The starting design is a nanobody modelled against a Streptomyces tetratricopeptide repeat protein, possibly one domain of it. It lies across the target's helices, using all three CDR loops and part of its framework.

Target sequence: MAGDEAGAATAQTEVLADKLRVLGPDHPDTLLGRNNLAHWRGEAGDAAGAATAFAELLADQLRVLGPDHPDTLVTRYYLTYWRGQADGASGGVR

Starting nanobody: QVQLQESGGGLVQAGGSLRLSCAASGNTSSITVMGWYRQAPGKEREFVAGIDSRGTASADSVKGRFTISRDNAKNTVYLQMNSLKPEDTAVYYCAAPQLGGPPSYWGQGTQVTVSS

Structure prediction before any mutation:
Amino acid sequence: MAGDEAGAATAQTEVLADKLRVLGPDHPDTLLGRNNLAHWRGEAGDAAGAATAFAELLADQLRVLGPDHPDTLVTRYYLTYWRGQADGASGGVR
Amino acid sequence: QVQLQESGGGLVQAGGSLRLSCAASGNTSSITVMGWYRQAPGKEREFVAGIDSRGTASADSVKGRFTISRDNAKNTVYLQMNSLKPEDTAVYYCAAPQLGGPPSYWGQGTQVTVSS
């Protein structure tokens, strides 16, 4: 699949799919898996994709875990970080 | 397991500067990120700036005015706050969240008051 970054990401996606099936979408370990996958995507060079994934994750963490949960706080940092990386690459679009 | 001590808050005139410090002690090896948040009266707590092993990030409202830095030898993070405005008035909290860890890494907060 051209443009599919699924090689290394497929292994992480398979782990996440198992967590979704066994634990459900709102389980803290499922949410942690989404954090790990989003961060890996950014490390692989897709800053905009990482920022999008962290924004979606943050919304769910605020609902499920609350604004003061350590994972929510880490996600606020990562979202801000990857948005900044994406803006530098795209000439300042937020 | 991790204790945070904020310092450096106070009363300052608009346009002035302050430097906040957050010293971490205890079992600090598991800290993922260190960061600053603030909460003004009647408002939600908001992210200000953070630093991890790869870099830093700052909220848009403080970009260009606030700079976060770290002294690894002292396990201390600093927030240099320049060109302060009355809307920067808040209690500033240091946090050192551990990804996947317990919810316990807040500092006690330090009051920053910017008068015109």

Numbering runs sequentially along each chain, not by an antibody scheme. The binder's CDR1 rests on target Val74 and Tyr77, CDR2 reaches from target Tyr77 and Tyr81 to His39 and Glu43, and CDR3 covers the area around target Leu32, Asp71 and Val74. Framework residues meet target Asp68, Leu73 and Thr80. All structures and binding effects here are computed, and only experiments could confirm them.

What does p.Asp52Arg do in CDR2, where the binder's aspartate hydrogen-bonds to and packs against target Tyr77? This candidate is predicted to bind far worse than the starting design. No reliable pose emerges, perhaps because the long, positive side chain cannot replace the short acid in this setting.

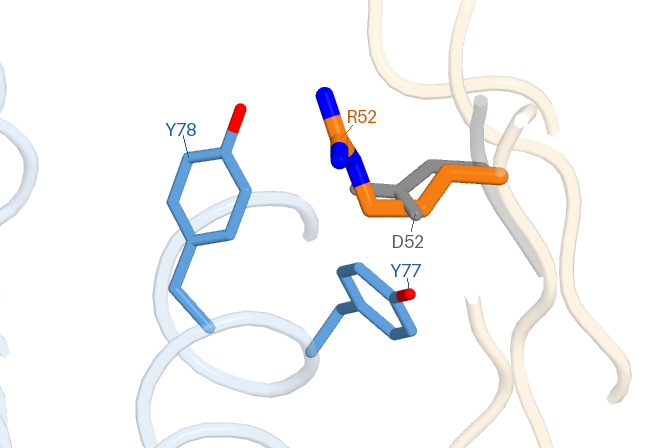
Close-up of p.Asp52Arg on the earlier pose, with the old side chain gray, the new one orange and target Tyr77 and Tyr78 blue. Dashes in these pictures mark polar contacts in a single prediction; the text goes by what most predictions agree on, which may be fewer bonds.

How does p.Leu99Val fare in CDR3, given that the leucine lies against target Leu32, Asn35, Asp71 and Val74? Predicted binding is about the same. Valine keeps only Leu32 and Val74, suggesting that these nonpolar contacts suffice in this pose.

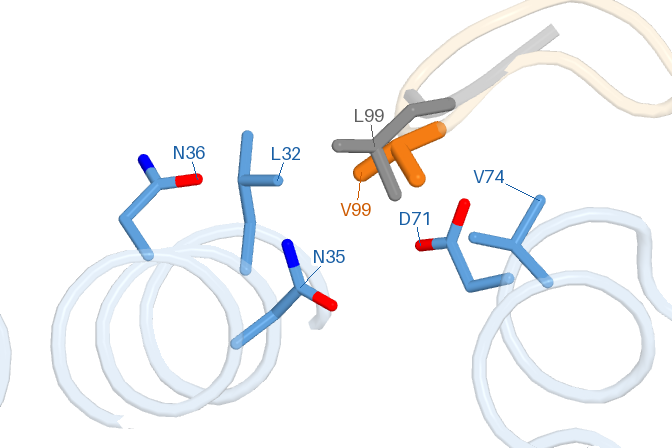
The p.Leu99Val change with target Leu32, Asn35, Asn36, Asp71 and Val74.

Binder Arg54 in CDR2 forms a salt bridge with target Glu43, hydrogen-bonds to His39 and packs on Tyr81, so what follows from p.Arg54Gln? The change is predicted to impair binding severely, and the model finds no dependable placement. Glutamine can hydrogen-bond but is shorter and neutral, so the lost charge pairing is a likely cause.

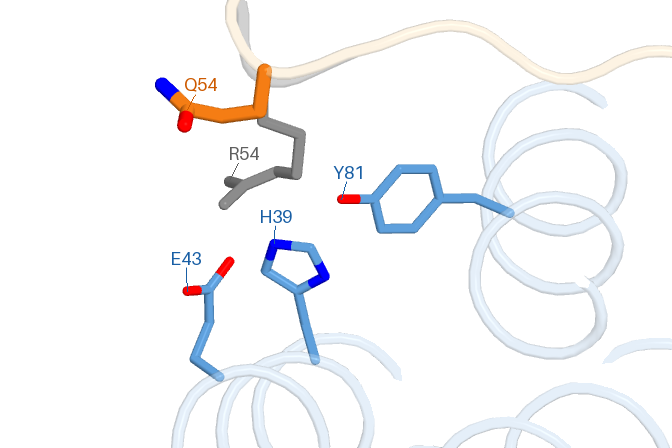
The p.Arg54Gln change on the earlier pose, with target His39, Glu43 and Tyr81.

What about p.Asp52Arg/p.Thr56Val/p.Pro103Ser? Binder Asp52 bonds to target Tyr77, Thr56 in CDR2 grazes target Tyr77 and Tyr81, and Pro103 in CDR3 grazes target Pro70. The combination is predicted to bind better and becomes the running best. Arg52 packs on target Tyr77 and Tyr78, the other two positions stay peripheral, and binder Arg54 loses target His39 and Tyr81. Since Arg52 alone fares badly, one or both companions seem to alter its setting, but no single change can take the credit.

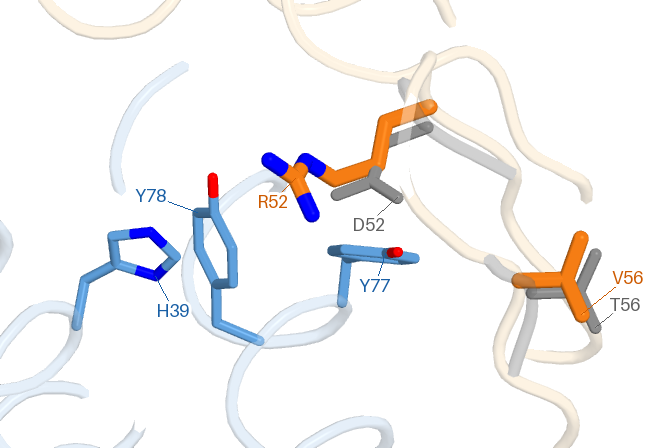
The p.Asp52Arg/p.Thr56Val changes with target His39, Tyr77 and Tyr78.

Where does p.Pro97Leu lead, replacing a CDR3 proline that sits on target Pro70, Leu73 and Val74? It is predicted to improve binding and is carried forward. The pose shifts, and leucine packs on target Val74 and Tyr77. In the framework, Glu44 gains target Pro67 and a salt bridge to Arg76, while binder Arg45 trades target Asp68 for Leu73. Binder Thr32 leaves target Val74, and binder Arg52 leaves Tyr77. A longer, more flexible hydrophobic residue plausibly lets the nanobody settle differently on this patch.

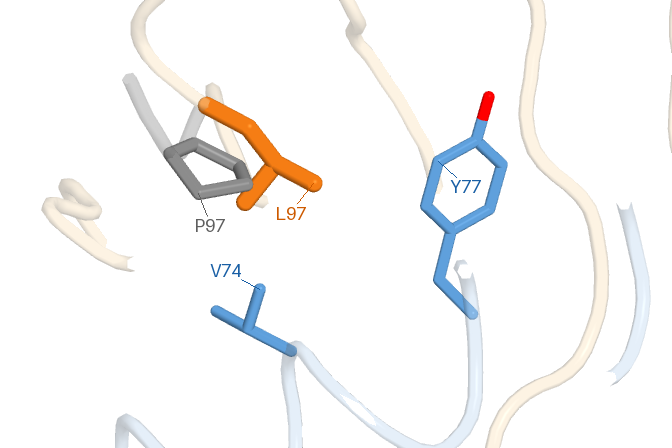
The p.Pro97Leu change with target Val74 and Tyr77, the old binder laid onto the new pose.

Binder Arg52 now forms a salt bridge with target Glu43 and both hydrogen-bonds to and packs on Tyr81, so how does p.Arg52Phe compare? Far worse binding is predicted, with no trustworthy pose. A phenyl ring could pack against tyrosine but supplies neither the charge nor the hydrogen bond, which probably matters here.

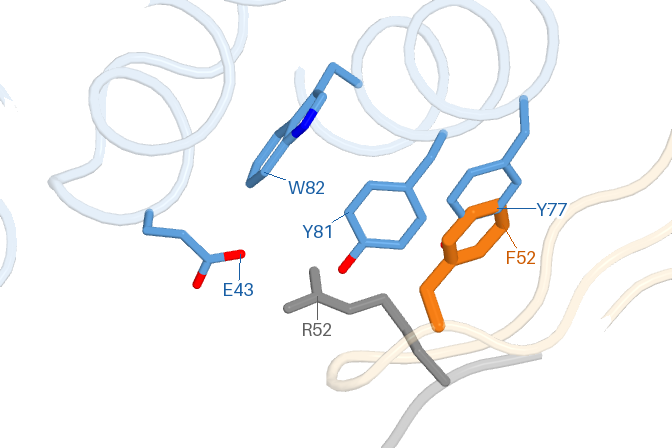
The p.Arg52Phe change on the earlier pose, with target Glu43, Tyr77, Tyr81 and Trp82.

What is the effect of p.Pro102Arg, at a CDR3 proline resting on target Leu32, Asn35 and Asp71? The candidate is predicted to bind worse than the running best. The arginine finds no lasting partner and the pose shifts. Binder Arg52 returns to target Tyr77 and Tyr78, while binder Glu44 and Arg45 lose their recently gained contacts. Proline's compact ring may help hold the loop in place.

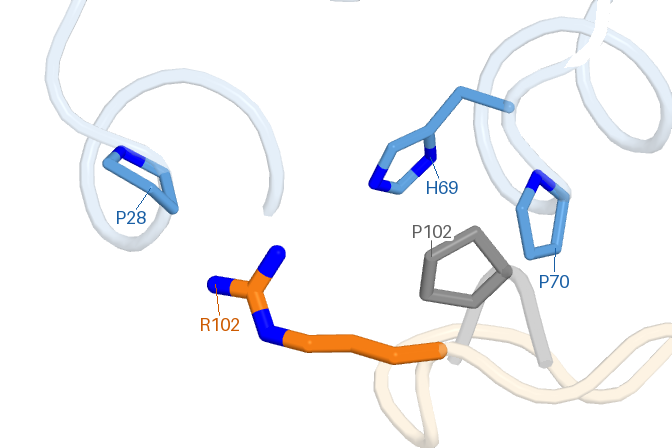
The p.Pro102Arg change with target Pro28, His69 and Pro70, the old binder laid onto the new pose.

Does p.Gly101Asn matter, at a CDR3 position that only brushes target Asn35, Asn36 and Tyr78? Predicted binding hardly moves, and the change is not kept. Asparagine skims target Leu32 and Asn36, binder Leu99 gains target His39 and Tyr78, and the backbone of binder Gly100 bonds to target Asn36. Added contacts evidently need not bring a net gain.

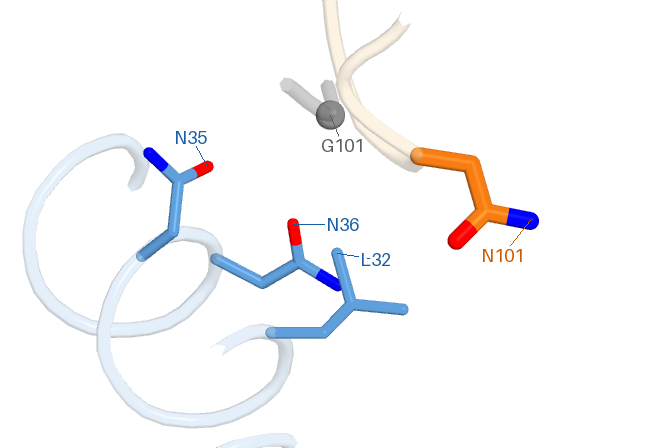
The p.Gly101Asn change with target Leu32, Asn35 and Asn36.

And p.Ser104Leu, where the CDR3 serine lightly touches target Pro70 and Val74? This is predicted to impair binding greatly. Leucine does pack on target Val74, so the contacts do not explain the loss, although its bulk might disturb the loop.

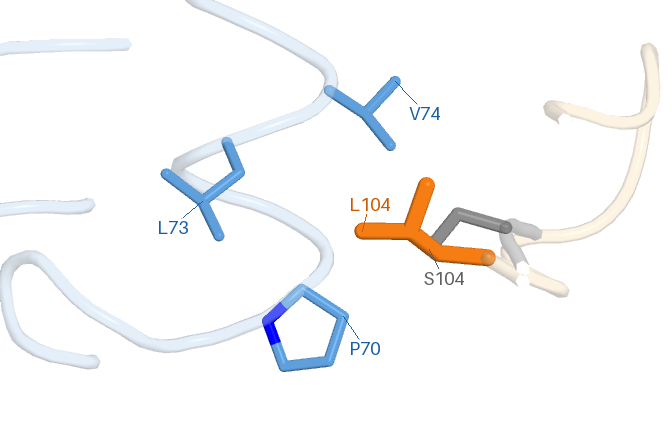
The p.Ser104Leu change with target Pro70, Leu73 and Val74.

How does p.Gly100Ile turn out, given that this CDR3 glycine just grazes target Asn36 and His39? The candidate is predicted to bind better and becomes the running best. Isoleucine makes no persistent target contact, but neighbouring Leu99 gains packing on target His39, while binder Glu44 loses its salt bridge to target Arg76. The benefit may be indirect, with a branched residue restricting the loop's shape.

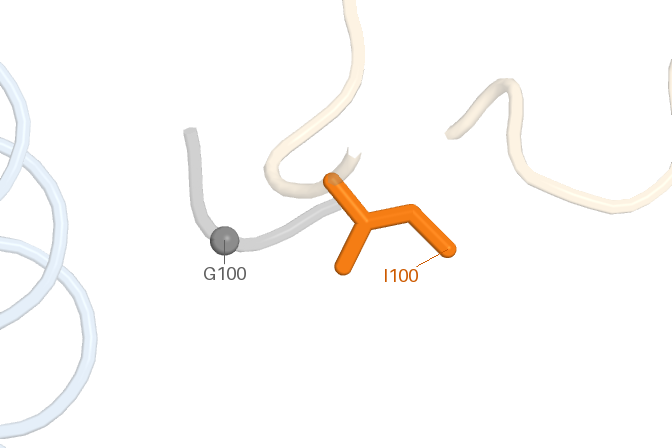
The p.Gly100Ile change, the old binder laid onto the new pose, with no target residue near enough to draw.

What comes of p.Arg52Ser/p.Val56Pro/p.Ser104Ala? Binder Arg52 holds target Glu43 and Tyr81, binder Val56 skims target Tyr81, Gly91 and Gly92, and binder Ser104 skims target Pro70 and Val74. Together they are predicted to bind far worse. In a shifted pose, Ser52 hydrogen-bonds to target Tyr77, Pro56 grazes Tyr81 and Ala104 packs on Pro70. Binder Leu97 loses target Tyr77, and binder Glu44 and Arg45 lose their packing. Removing the arginine is a plausible cause, though it is not isolated here.

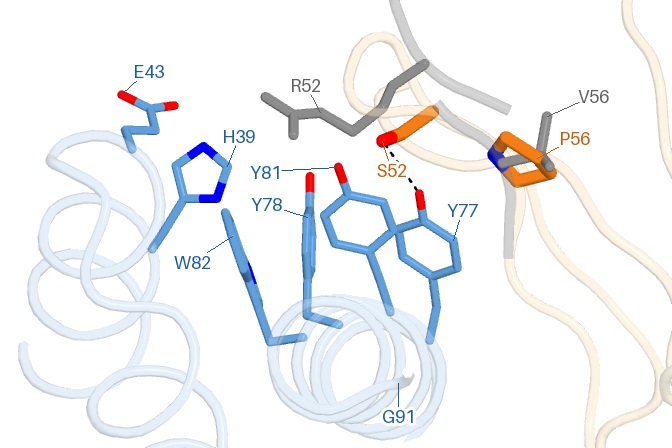
The p.Arg52Ser/p.Val56Pro changes with target His39, Glu43, Tyr77, Tyr78, Tyr81, Trp82 and Gly91.

How does the nanobody respond to p.Arg52His/p.Gly55Tyr/p.Ser103Lys? Besides binder Arg52's links to target Glu43 and Tyr81, this involves Gly55 in CDR2, which brushes target Tyr81, and binder Ser103, now hydrogen-bonded to target Asp71. The set is predicted to impair binding heavily, leaving no credible pose. Lost polar bonds or added bulk could be responsible, and the three effects cannot be separated.

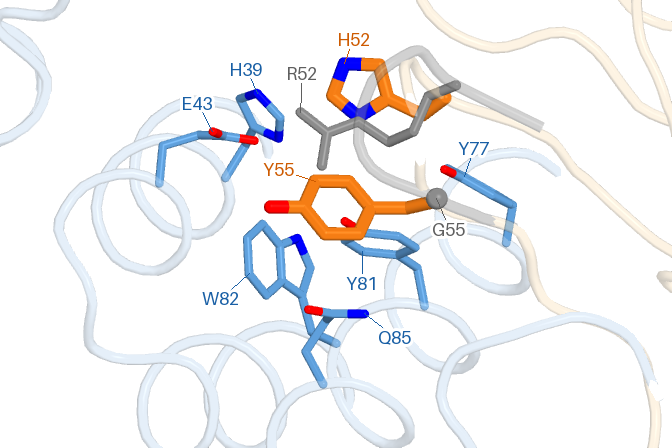
The p.Arg52His/p.Gly55Tyr changes on the earlier pose, with target His39, Glu43, Tyr77, Tyr81, Trp82 and Gln85.

What happens with p.Arg52Ile alone, at the binder residue linking target Glu43 and Tyr81? The candidate is predicted to bind far worse and cannot be placed with confidence. As with phenylalanine, a hydrophobic side chain appears to be no substitute for arginine's polar tip.

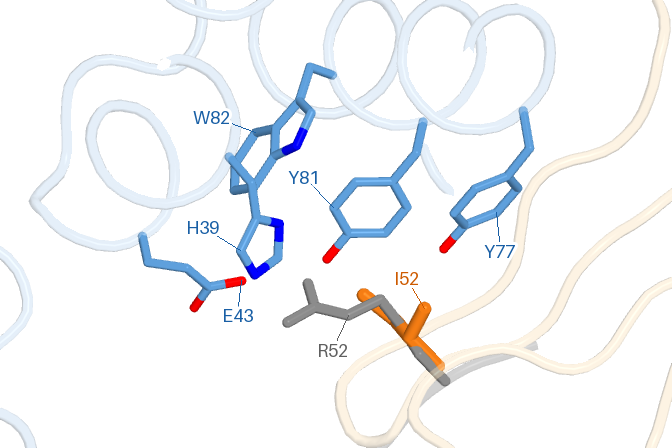
The p.Arg52Ile change on the earlier pose, with target His39, Glu43, Tyr77, Tyr81 and Trp82.

And p.Arg52Asp, which puts the original residue back where arginine meets target Glu43 and Tyr81? The reversion is predicted to bind far worse, without a reliable pose. Aspartate pairs with target Tyr77 in the starting design, but the position now faces a glutamate that would probably repel it.

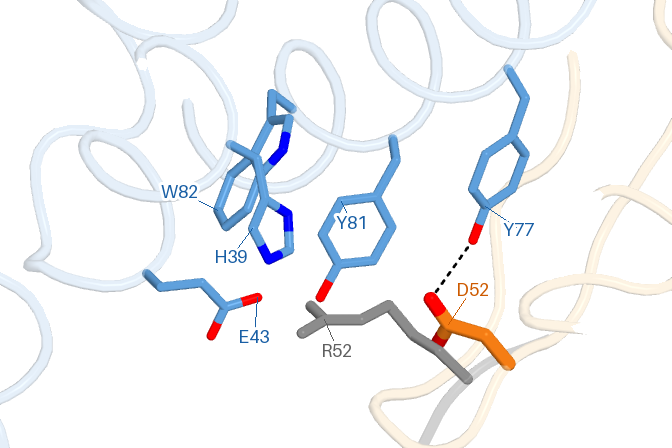
The p.Arg52Asp change with target His39, Glu43, Tyr77, Tyr81 and Trp82.

What does p.Val33Asn/p.Gly50Arg/p.Ser103Arg bring? Val33 in CDR1 packs on target Tyr77, Gly50 in CDR2 grazes that ring, and binder Ser103 bonds to target Asp71. These changes are predicted to impair binding sharply, and the nanobody adopts a different pose. Asn33 and Arg103 have no stable partners, while Arg50 only skims target Asn35 and Val74. Polarity and bulk beside Tyr77 may be at fault, but no change is tested alone.

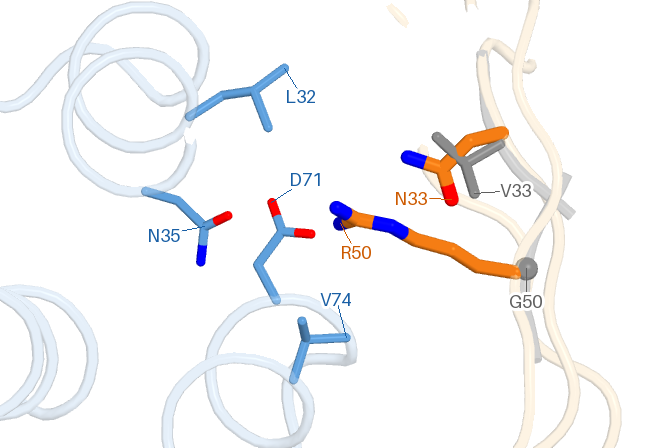
The p.Val33Asn/p.Gly50Arg changes with target Leu32, Asn35, Asp71 and Val74, the old binder laid onto the new pose.

Binder Leu99 now packs on target His39 and Trp40, with its backbone bonded to Asn36, so what results from p.Leu99Phe? The candidate is predicted to bind worse. Phenylalanine retains only Trp40. Binder Leu97, Ile100 and Pro102 gain packing on target Tyr78, Trp40 and Leu32 respectively, but binder Ser103 loses its bond to target Asp71. The larger ring may displace the loop, costing two hydrogen bonds.

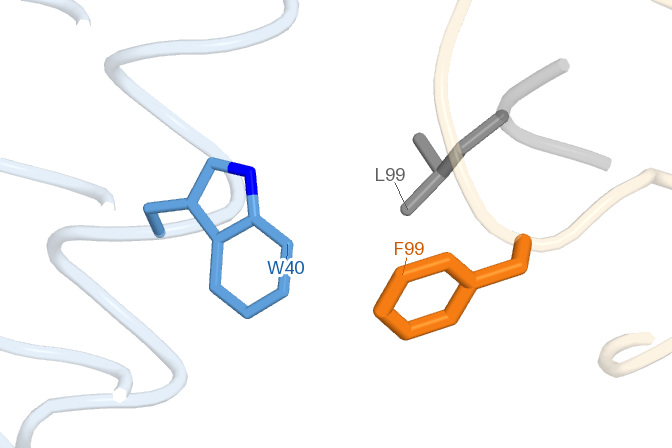
The p.Leu99Phe change with target Trp40, the old binder laid onto the new pose.

The best design overall carries p.Asp52Arg/p.Thr56Val/p.Pro97Leu/p.Gly100Ile/p.Pro103Ser. It is predicted to bind far better than the starting design, with a confidently modelled interface.

Its sequence: QVQLQESGGGLVQAGGSLRLSCAASGNTSSITVMGWYRQAPGKEREFVAGIRSRGVASADSVKGRFTISRDNAKNTVYLQMNSLKPEDTAVYYCAALQLIGPSSYWGQGTQVTVSS

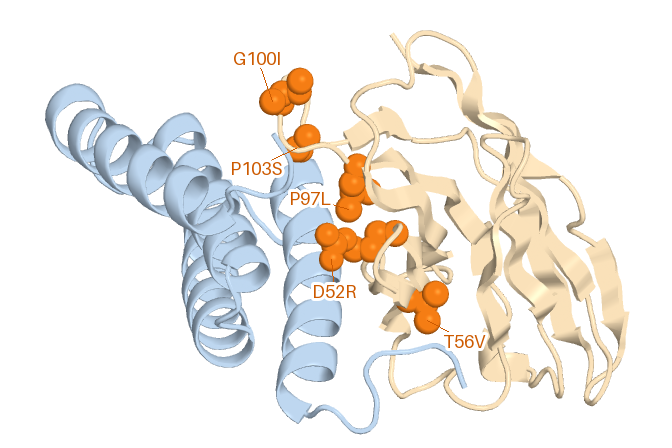
The final complex, with the target pale blue, the binder pale orange and side chains that differ from the start as orange spheres.

For this target, the predictions favor hydrophobic coverage of Leu73, Val74, Tyr77 and Thr80, supplied by binder Val33, Tyr37, Phe47, Ala57, Leu97 and Trp106. Beside that patch they favor positive charge: binder Arg52 links target Glu43 and Tyr81, and binder Arg54 pairs with target Glu5 and Glu43. Arginine's value at 52 depends on the accompanying changes and the pose. In CDR3, they favor an aliphatic residue at 99 against target His39 and Trp40, isoleucine over glycine at 100, and proline at 102, with Ser103 offering a hydrogen bond to target Asp71. In this pose they argue against hydrophobic or acidic residues at binder position 52, phenylalanine at 99, arginine at 102 and leucine at 104. Glutamine at 54, tried only in the starting design, is also disfavored.